Substitutions in an antibody Fv designed against superoxide dismutase

The target is superoxide dismutase, with the sequence: MKLLCLDIPQPGASLEKYQPHMLDELRHTWQLYKDGIVRDIYFRQDRPGVVIIAECESVEAARQVLGEFPLAKAGLIGWDVIPLGAFHWEALFAPGNA

The starting Fv, numbered sequentially along each chain, is: VH: EVQLVQSGAEVKKPGSSVKVSCKASGGIWLLSHFSWVRQAPGQGLEWMGAINALDGTTNYAQKFQGRVTITADESTSTAYMELSSLRSEDTAVYYCARSFYNFNAFMYWGQGTLVTVSS VL: NFMLTQPHSVSESPGKTVTISCTRSSGSITDLFVQWYQQRPGSAPTTVIYENDIRPSGVPDRFSGSIDSSSNSASLTISGLKTEDEADYYCQSYDIDNRVYIFGGGTKLTVL

Folding the sequences together gives this model.
Amino acid sequence: MKLLCLDIPQPGASLEKYQPHMLDELRHTWQLYKDGIVRDIYFRQDRPGVVIIAECESVEAARQVLGEFPLAKAGLIGWDVIPLGAFHWEALFAPGNA
Amino acid sequence: EVQLVQSGAEVKKPGSSVKVSCKASGGIWLLSHFSWVRQAPGQGLEWMGAINALDGTTNYAQKFQGRVTITADESTSTAYMELSSLRSEDTAVYYCARSFYNFNAFMYWGQGTLVTVSS
Amino acid sequence: NFMLTQPHSVSESPGKTVTISCTRSSGSITDLFVQWYQQRPGSAPTTVIYENDIRPSGVPDRFSGSIDSSSNSASLTISGLKTEDEADYYCQSYDIDNRVYIFGGGTKLTVL
């Protein structure tokens, strides 16, 4: 299933506390991208953070995989995980609506 | 540890160009933005422009558009600022400053490079 | 863009508290984060507050930042003033629409 994953900074999180983990964070992101778990990743432009489009079996599986990020293991971020479904474009083309 | 070390002071004649370097150590190069900020004697801080180290995209303050060129070289971890058509009012200390990805804070500053423009 | 306006100078006695204002001319002060830099004479700027109210490591807890949306301003507050706090202070924000960094004009802090 596809999931929207948003990092949630925890109390006391800061850029300086992220710095020691960032290389390992990127290496972990790359590994998940190669494994097909991270499909897309973007930096937010409104605040420090990322937006991930992930592919996992379940919300629980996604939370477990995302919890292994170095920043998450350090208690600096949590994850908001939102399961996604396909947009129902076909409703525009049903008989009587076209 | 993140550090920024700039090239030494320069004395230039009007009409010439100057290129100041900023060697970065520590942090992750491709997540960085490098800004150049100048300070004329007795004046405040003036942002000149920035480069995104990931894709080379630049943004310049309108005042410097057409005279400033900011570049970055990943292989040497060095950002550069070149200011052309120098005038006496370009006499200033030029600072490089580093921010990371979508942080809009200059967390790290170089020591400054004095550029003197005199005839 | 917008401008960030600071008082030219402020002064206060050692041990007291000073507040330096930074007022945004157009748009909301809450649109993007405000940073504060300290610059001692002859030295490069250093960051004392980023993201409105976060202190970098090594900055004393007597430095604090705040935002007041009603006056469209940010403030740097320094309590327990010391003579070493005598410096120029700059606020800074970002104009995302024009992709430019905006500095305030700077405030000279004198500790009498």
């Amino acid at each position: 299933m596809k999931l929207l994953c948003l990092d949630i900074p925890q109390p006391g999180a800061s850029l300086e506390k992220y710095q020691p983990h960032m290389l390992d964070e990127l290496r972990h992101t790359w590994q998940l991208y190669k494994d097909g778990i991270v499909r897309d990743i973007y930096f937010r432009q409104d605040r420090p953070g990322v937006v991930i489009i992930a592919e996992c079996e379940s919300v629980e599986a996604a939370r477990q995989v995302l919890g292994e990020f170095p920043l998450a293991k350090a208690g600096l971020i949590g994850w908001d995980v939102i399961p996604l479904g396909a947009f129902h474009w076909e409703a525009l083309f049903a008989p009587g609506n076209a | 540890e993140v550090q920024l070390v700039q090239s030494g002071a320069e004395v230039k004649k009007p009409g010439s160009s100057v290129k100041v370097s900023c060697k970065a150590s520590g942090g992750i190069w491709l997540l960085s933005h490098f800004s150049w900020v100048r300070q004329a004697p007795g004046q405040g801080l003036e942002w000149m422009g920035a480069i995104n180290a990931l894709d080379g995209t630049t943004n310049y303050a309108q005042k410097f558009q057409g005279r400033v060129t900011i570049t970055a070289d990943e292989s040497t971890s060095t950002a550069y600022m070149e200011l052309s058509s120098l005038r006496s009012e370009d006499t200033a200390v030029y600072y490089c400053a580093r921010s990371f990805y979508n942080f809009n804070a200059f967390m790290y500053w170089g020591q400054g490079t004095l550029v003197t423009v005199s005839s | 863009n917008f401008m960030l306006t600071q008082p030219h100078s402020v002064s206060e006695s050692p041990g007291k508290t000073v507040t330096i204002s930074c007022t945004r001319s157009s748009g909301s002060i809450t649109d993007l984060f405000v940073q504060w830099y300290q610059q001692r004479p002859g030295s490069a700027p250093t960051t004392v507050i980023y993201e409105n109210d976060i202190r970098p490591s090594g900055v004393p807890d007597r430095f604090s930042g705040s935002i007041d949306s009603s006056s469209n301003s940010a403030s740097l507050t320094i309590s327990g003033l010391k003579t070493e706090d005598e410096a120029d202070y700059y606020c800074q924000s970002y104009d995302i629409d024009n992709r430019v960094y905006i500095f305030g004009g700077g405030t000279k802090l004198t500790v009498l």

All structures and effects described here are predictions from a structural model, plausible but not verified by measurement.

The first variant carries light-chain S57Y, in CDR-L2, and the prediction reads as a large loss in affinity. In the starting design, S57 hydrogen-bonds to target E16 through its own backbone, whereas with tyrosine the Fv cannot be placed reliably on the target. Tyrosine has the same backbone groups, so its bulk may disturb the close approach that the bond requires. The starting design remains the incumbent, meaning the best design so far and the one on which the next variant is built.

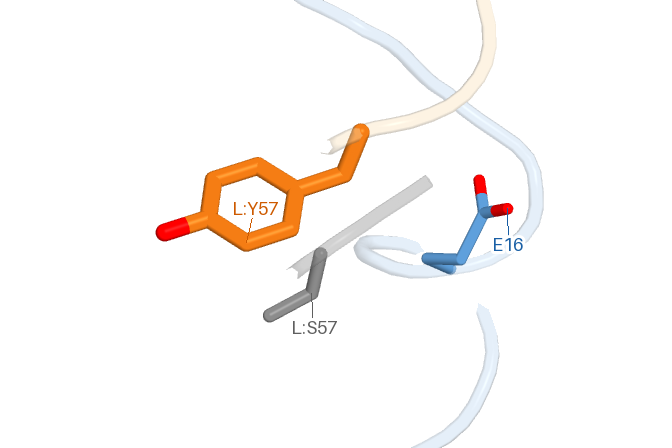
Light-chain S57Y beside target E16, with the old side chain in gray, the new one in orange and the target in blue. Each close-up shows one of several predicted models, with close polar atoms joined by dashes; a bond that most other predictions lack is treated as absent in the text.

What heavy-chain L31Q does, in the model, is sharply reduce binding. This CDR-H1 leucine rests against target L26 and F43, and the glutamine variant has no dependable binding geometry. A polar amide is probably a poor partner for two hydrophobic side chains that offer it no hydrogen bonds. Leucine is retained.

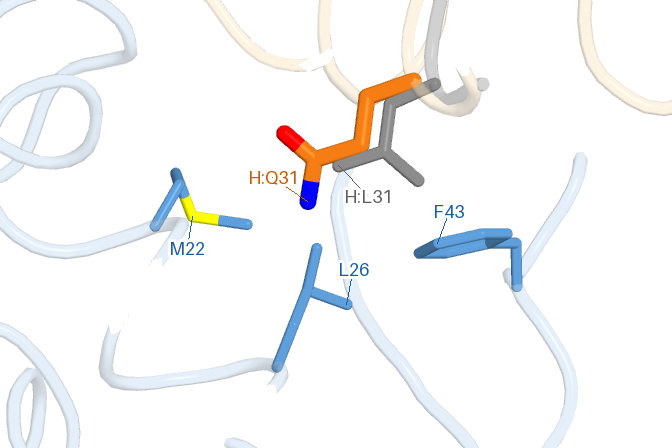
Heavy-chain L31Q, overlaid on the earlier design's pose, with target M22, L26 and F43.

It would seem that heavy-chain Y101E, in CDR-H3, leaves predicted affinity far lower. The tyrosine lies against target M22 and F43, and with glutamate the model settles on no clear complex. The likely cost is twofold: an aromatic surface is removed, and a charge that prefers water is brought to a nonpolar patch. The incumbent stands.

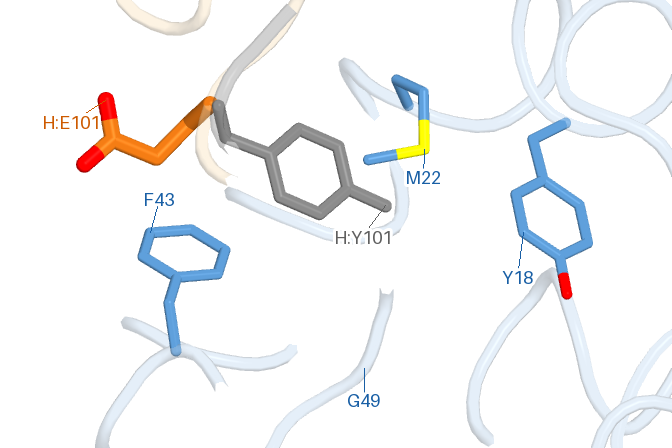
Heavy-chain Y101E with target Y18, M22, F43 and G49.

For heavy-chain F103I, also in CDR-H3, the computed verdict is weaker binding. The phenylalanine sits among target L15, Y18 and P48, while the placement of the isoleucine variant is uncertain. Isoleucine is hydrophobic too, but shorter and branched, which suggests that the site needs the reach and flat face of a ring. The substitution is dropped.

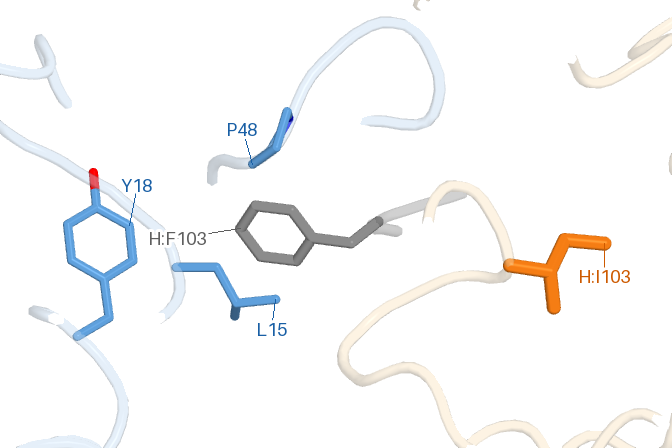
Heavy-chain F103I, overlaid on the earlier design's pose, with target L15, Y18 and P48.

The model's reading of heavy-chain Y101G is a large loss in affinity. Glycine removes the side chain that covers target M22 and F43, and no trustworthy arrangement of the complex emerges. Because this variant adds no charge and still fares badly, the missing ring is the simplest explanation it shares with Y101E, although extra loop flexibility may contribute. Tyrosine stays.

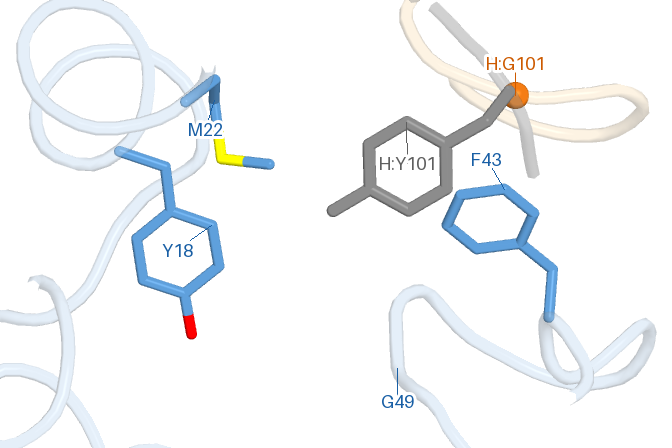
Heavy-chain Y101G with target Y18, M22, F43 and G49.

The expected effect of heavy-chain F103Y is to reduce binding. The original ring's fit against target L15, Y18 and P48 gives way to a poorly defined complex. Tyrosine adds only a hydroxyl, which may lack room or a polar partner here. Together with the isoleucine result, this points to a site selective for phenylalanine, which is kept.

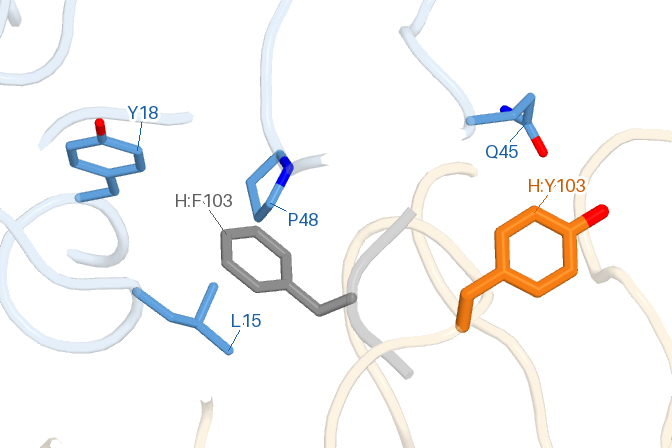
Heavy-chain F103Y, overlaid on the earlier design's pose, with target L15, Y18, Q45 and P48.

Heavy-chain F100Q, in CDR-H3, appears to leave modelled affinity much lower. F100 leans on target Q19, and the variant cannot be positioned with any assurance. Two glutamines could in principle hydrogen-bond, but the ring seems more useful, whether as a packing surface or as a support for the loop. The incumbent is unchanged.

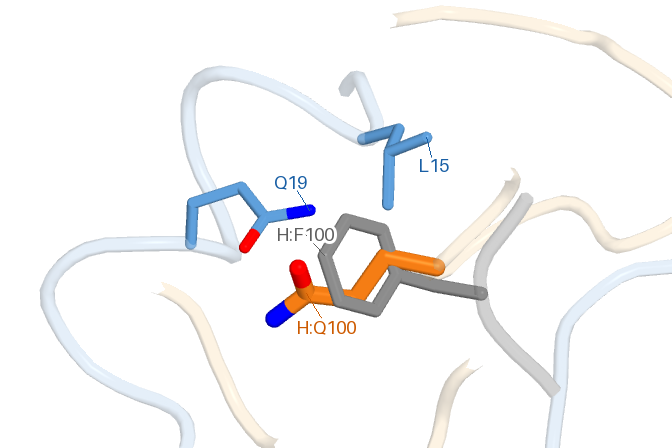
Heavy-chain F100Q, overlaid on the earlier design's pose, with target L15 and Q19.

On heavy-chain N102Q, the verdict is that predicted binding worsens. This CDR-H3 asparagine hydrogen-bonds to the backbone of target R44 and R47 and nestles against R44 and P48; with glutamine, the binding mode is unresolved. The amide is preserved but sits one methylene farther out, probably too far for backbone partners with little freedom to move. Asparagine is retained.

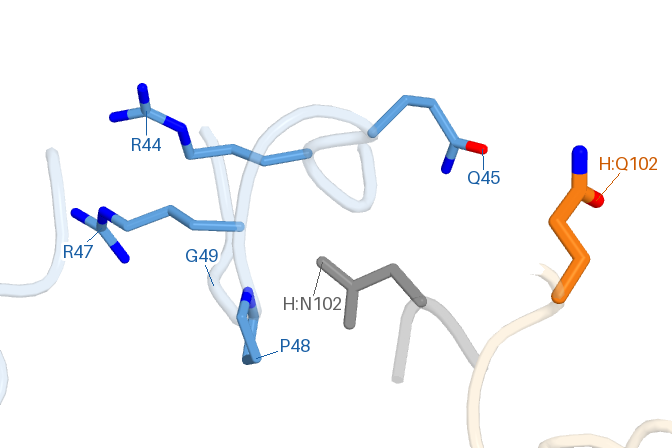
Heavy-chain N102Q, overlaid on the earlier design's pose, with target R44, Q45, R47, P48 and G49.

Light-chain L32Q, in CDR-L1, reads as a large gain in predicted affinity. The leucine has no consistent contact with the target, whereas glutamine grazes target Q45 and D46. Elsewhere, heavy-chain N102 gains contact with target F43, and heavy-chain F100 loses its contact with target Q19. An amide plausibly suits this polar loop better than a hydrocarbon does, though such light contact does not fully explain so large an effect. This variant becomes the incumbent.

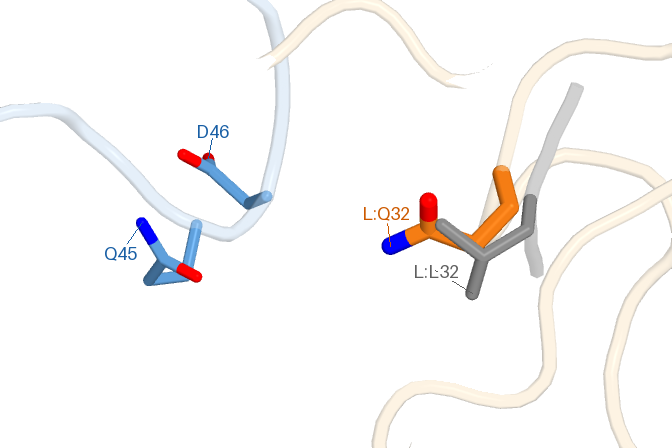
Light-chain L32Q with target Q45 and D46.

What light-chain F33W is predicted to do is reduce binding. Both the old and the new ring at this CDR-L1 position lie against target P48. However, heavy-chain Y101 and light-chain Y50 both lose their packing against target L15, while heavy-chain L31 picks up target M22. The larger indole may shift the Fv enough to loosen its hold around L15. Phenylalanine stays.

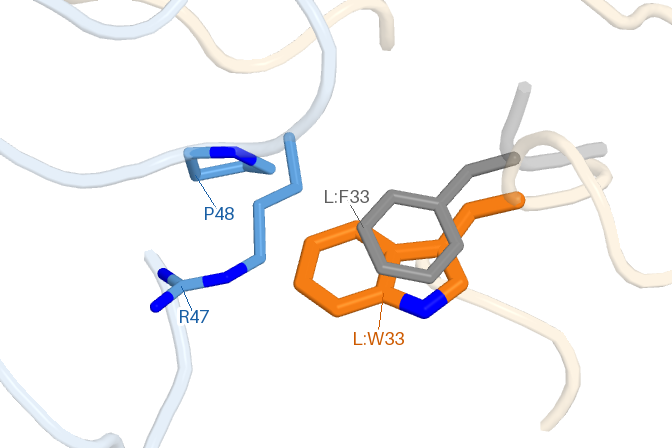
Light-chain F33W with target R47 and P48.

It would seem that heavy-chain I28Y, in CDR-H1, leaves computed affinity far lower. In the incumbent, isoleucine fits against M22 and L23 on a target helix, but the tyrosine variant yields no credible bound arrangement. A compact aliphatic side chain probably matches this surface better than a long ring with a polar tip. The substitution is not carried forward.

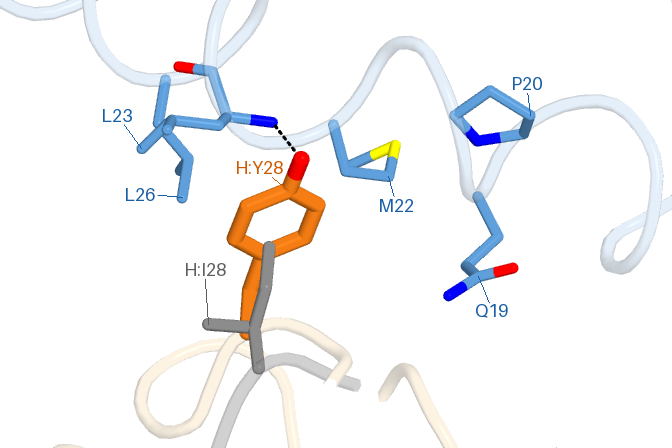
Heavy-chain I28Y with target Q19, P20, M22, L23 and L26.

For heavy-chain F103I, now in the presence of light-chain Q32, the modelled verdict is much weaker binding. The phenylalanine still meets target L15, Y18 and P48 in the incumbent, and replacing it again leaves the complex ill-defined. The improvement in the light chain evidently does not make this ring dispensable, and the incumbent stands.

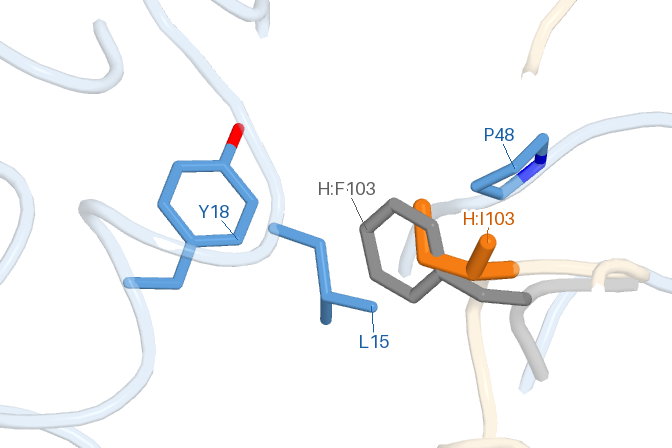
Heavy-chain F103I with target L15, Y18 and P48.

The prediction for light-chain Q32A points to a large loss in affinity. Alanine gives up the glancing contact with target Q45 and D46. In the heavy chain, N102 loses a hydrogen bond to the backbone of target G49, F103 parts from target Y18 and M107 from target L15, although L31 gains target M22. Since both leucine and alanine fare far worse than glutamine, the benefit probably comes from the polar side chain itself and not merely from removing leucine. Q32 is kept.

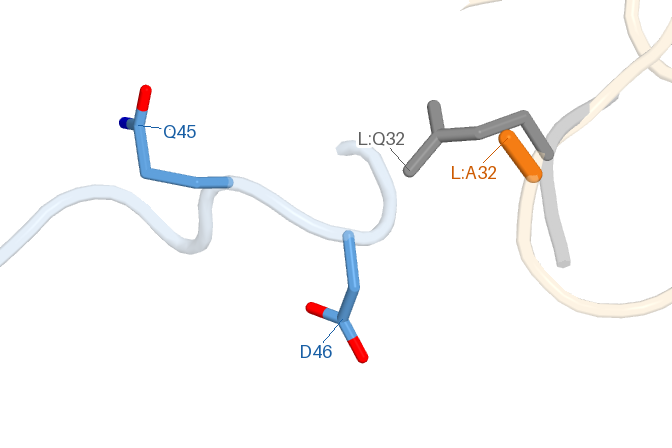
Light-chain Q32A with target Q45 and D46.

What heavy-chain N104R does, by the model's account, is boost binding. The CDR-H3 asparagine makes no lasting contact with the target, but arginine hydrogen-bonds to both the backbone and the side chain of target Q45. New contacts also form between heavy-chain Y101 and target Y18, light-chain F33 and target R47, and light-chain E51 and target P48. Arginine's length likely carries its hydrogen-bond donors across a gap that asparagine cannot span. R104 joins light-chain Q32 in the new incumbent.

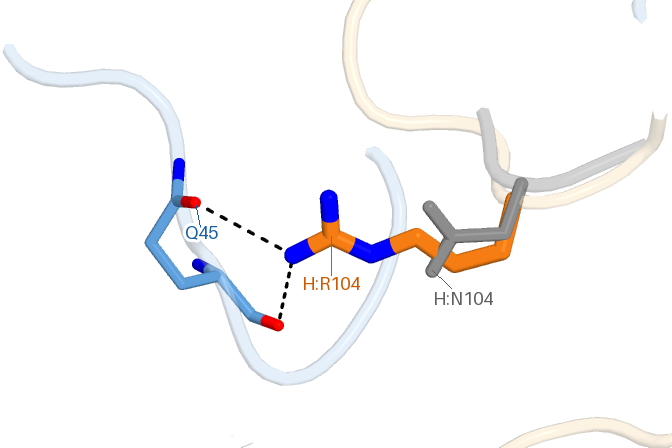
Heavy-chain N104R with target Q45.

Light-chain I54M, in CDR-L2, seems to leave expected affinity lower. Isoleucine and methionine alike only brush target A13 and S14, so the contacts do not explain the difference. The cost of ordering a more flexible side chain is one possibility. Isoleucine is retained.

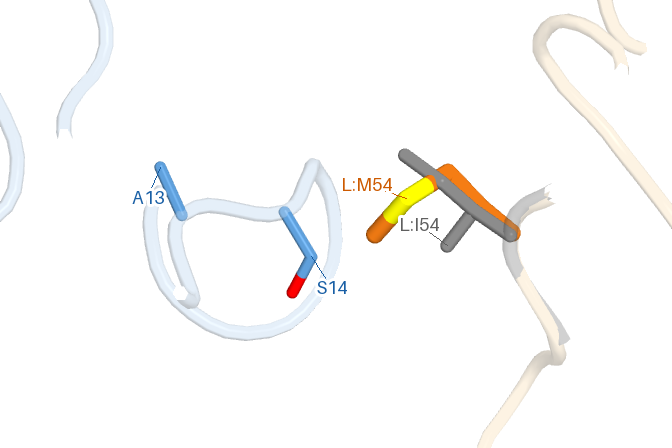
Light-chain I54M with target A13 and S14.

The verdict on heavy-chain G56D is that predicted binding holds about steady. Neither residue at this CDR-H2 position engages the target, which probably explains why the added charge is tolerated. The contacts of heavy-chain Y101 with target Y18 and of light-chain E51 with target P48 lapse at no evident cost. With no clear gain, the incumbent keeps its glycine.

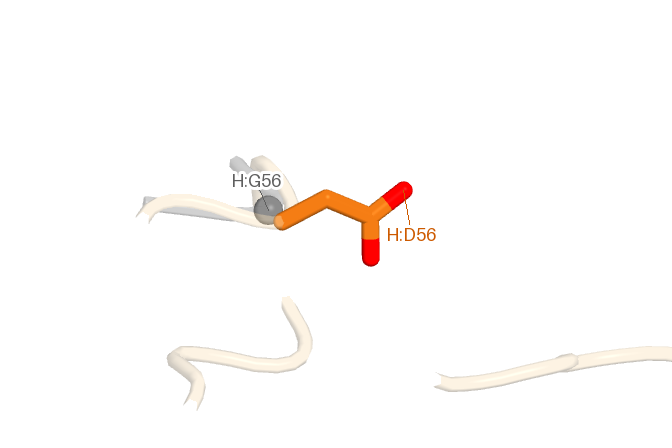
Heavy-chain G56D, with no target residue near enough to be drawn.

Heavy-chain A105V, in CDR-H3, reads as a gain in computed affinity. Alanine has no persistent contact with the target, while valine just reaches target L15, and light-chain I54 settles more firmly against target S14. Contacts are lost between heavy-chain Y101 and target Y18, heavy-chain M107 and target L15, and light-chain E51 and target P48. A little more hydrophobic bulk may improve the fit beside L15, though the mixed changes leave the cause uncertain. This variant becomes the incumbent.

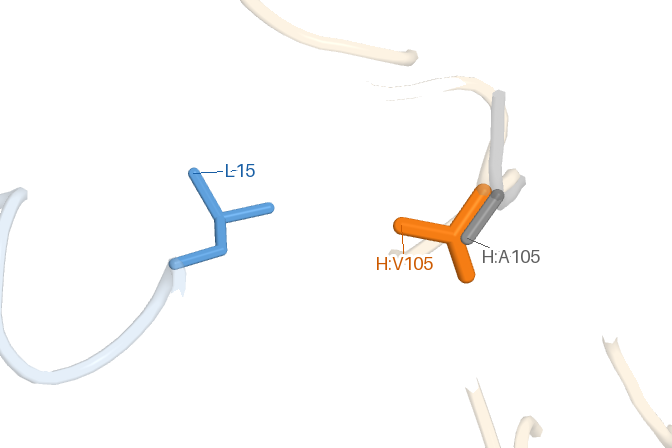
Heavy-chain A105V with target L15.

The predicted effect of heavy-chain V105W is to reduce binding greatly. Tryptophan makes fuller contact than valine, pressing against target L15 and E16, and heavy-chain M107 gains target Q19. Yet the light-chain framework residue Y50 loses both its packing against target L15 and its hydrogen bond to that residue's backbone, and light-chain I54 loses its hold on target S14. The indole probably wedges the light chain away, costing more than it adds. Valine is kept.

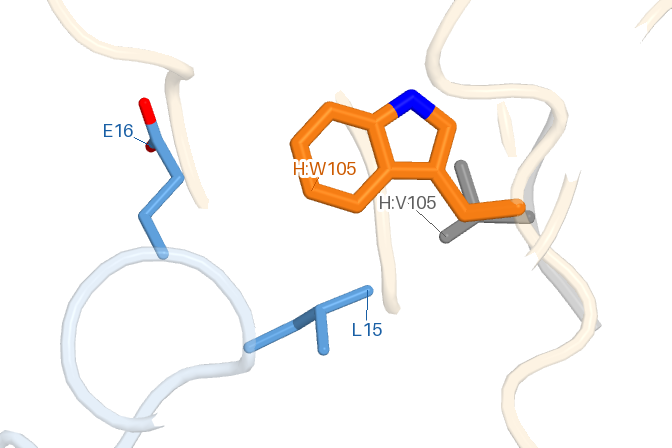
Heavy-chain V105W with target L15 and E16.

The best design overall combines light-chain L32Q with heavy-chain N104R and A105V. Its interface is modelled with confidence, and it is predicted to bind far better than the starting Fv. Its sequence is: VH: EVQLVQSGAEVKKPGSSVKVSCKASGGIWLLSHFSWVRQAPGQGLEWMGAINALDGTTNYAQKFQGRVTITADESTSTAYMELSSLRSEDTAVYYCARSFYNFRVFMYWGQGTLVTVSS VL: NFMLTQPHSVSESPGKTVTISCTRSSGSITDQFVQWYQQRPGSAPTTVIYENDIRPSGVPDRFSGSIDSSSNSASLTISGLKTEDEADYYCQSYDIDNRVYIFGGGTKLTVL

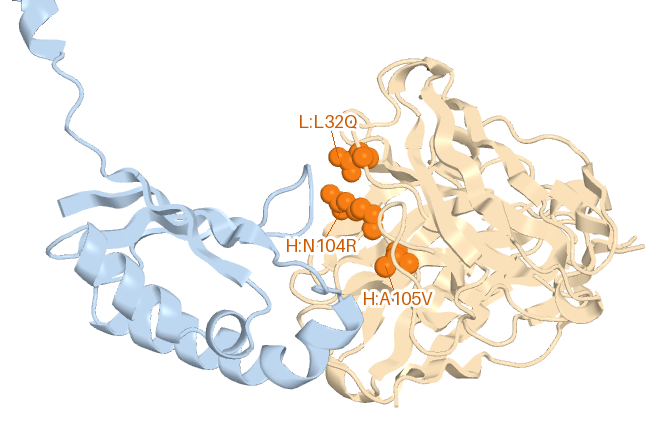
The whole final complex, with the target in pale blue, the Fv in pale orange and the side chains that differ from the start as orange spheres.

The predictions favor a binder that covers the target's hydrophobic surface with closely fitted nonpolar and aromatic side chains. In the heavy chain, these are aliphatic I28 and L31 against target M22, L23 and L26, the ring of Y101 against target L15, M22 and F43, and the unmodified phenyl ring of F103 among target L15, Y18 and P48. At heavy-chain position 105, beside target L15, valine is preferred to both alanine and tryptophan. Heavy-chain F100 is favored over glutamine in the starting design, although its direct contact does not persist.

Along the target loop from R44 to G49, the predictions favor polar side chains of suitable length, bonding largely to backbone. Heavy-chain N102 supplies a short amide for the backbone of target R44, R47 and G49, and heavy-chain R104 a long donor for target Q45. Light-chain Q32 also hydrogen-bonds to the Q45 backbone in the final design. The light chain completes the interface with F33 on target P48, I96 on target Q45, and I54, Y50 and S57 along target S14, L15 and E16, respectively.

The changes that the predictions disfavor are polar or charged groups on the hydrophobic surface, removal of the CDR-H3 rings, a longer amide at heavy-chain 102, a nonpolar residue at light-chain 32 and methionine at light-chain 54. Larger aromatic residues at heavy-chain 28 and 105 and light-chain 33 and 57 all lower predicted affinity, even where the new ring itself makes more contact with the target.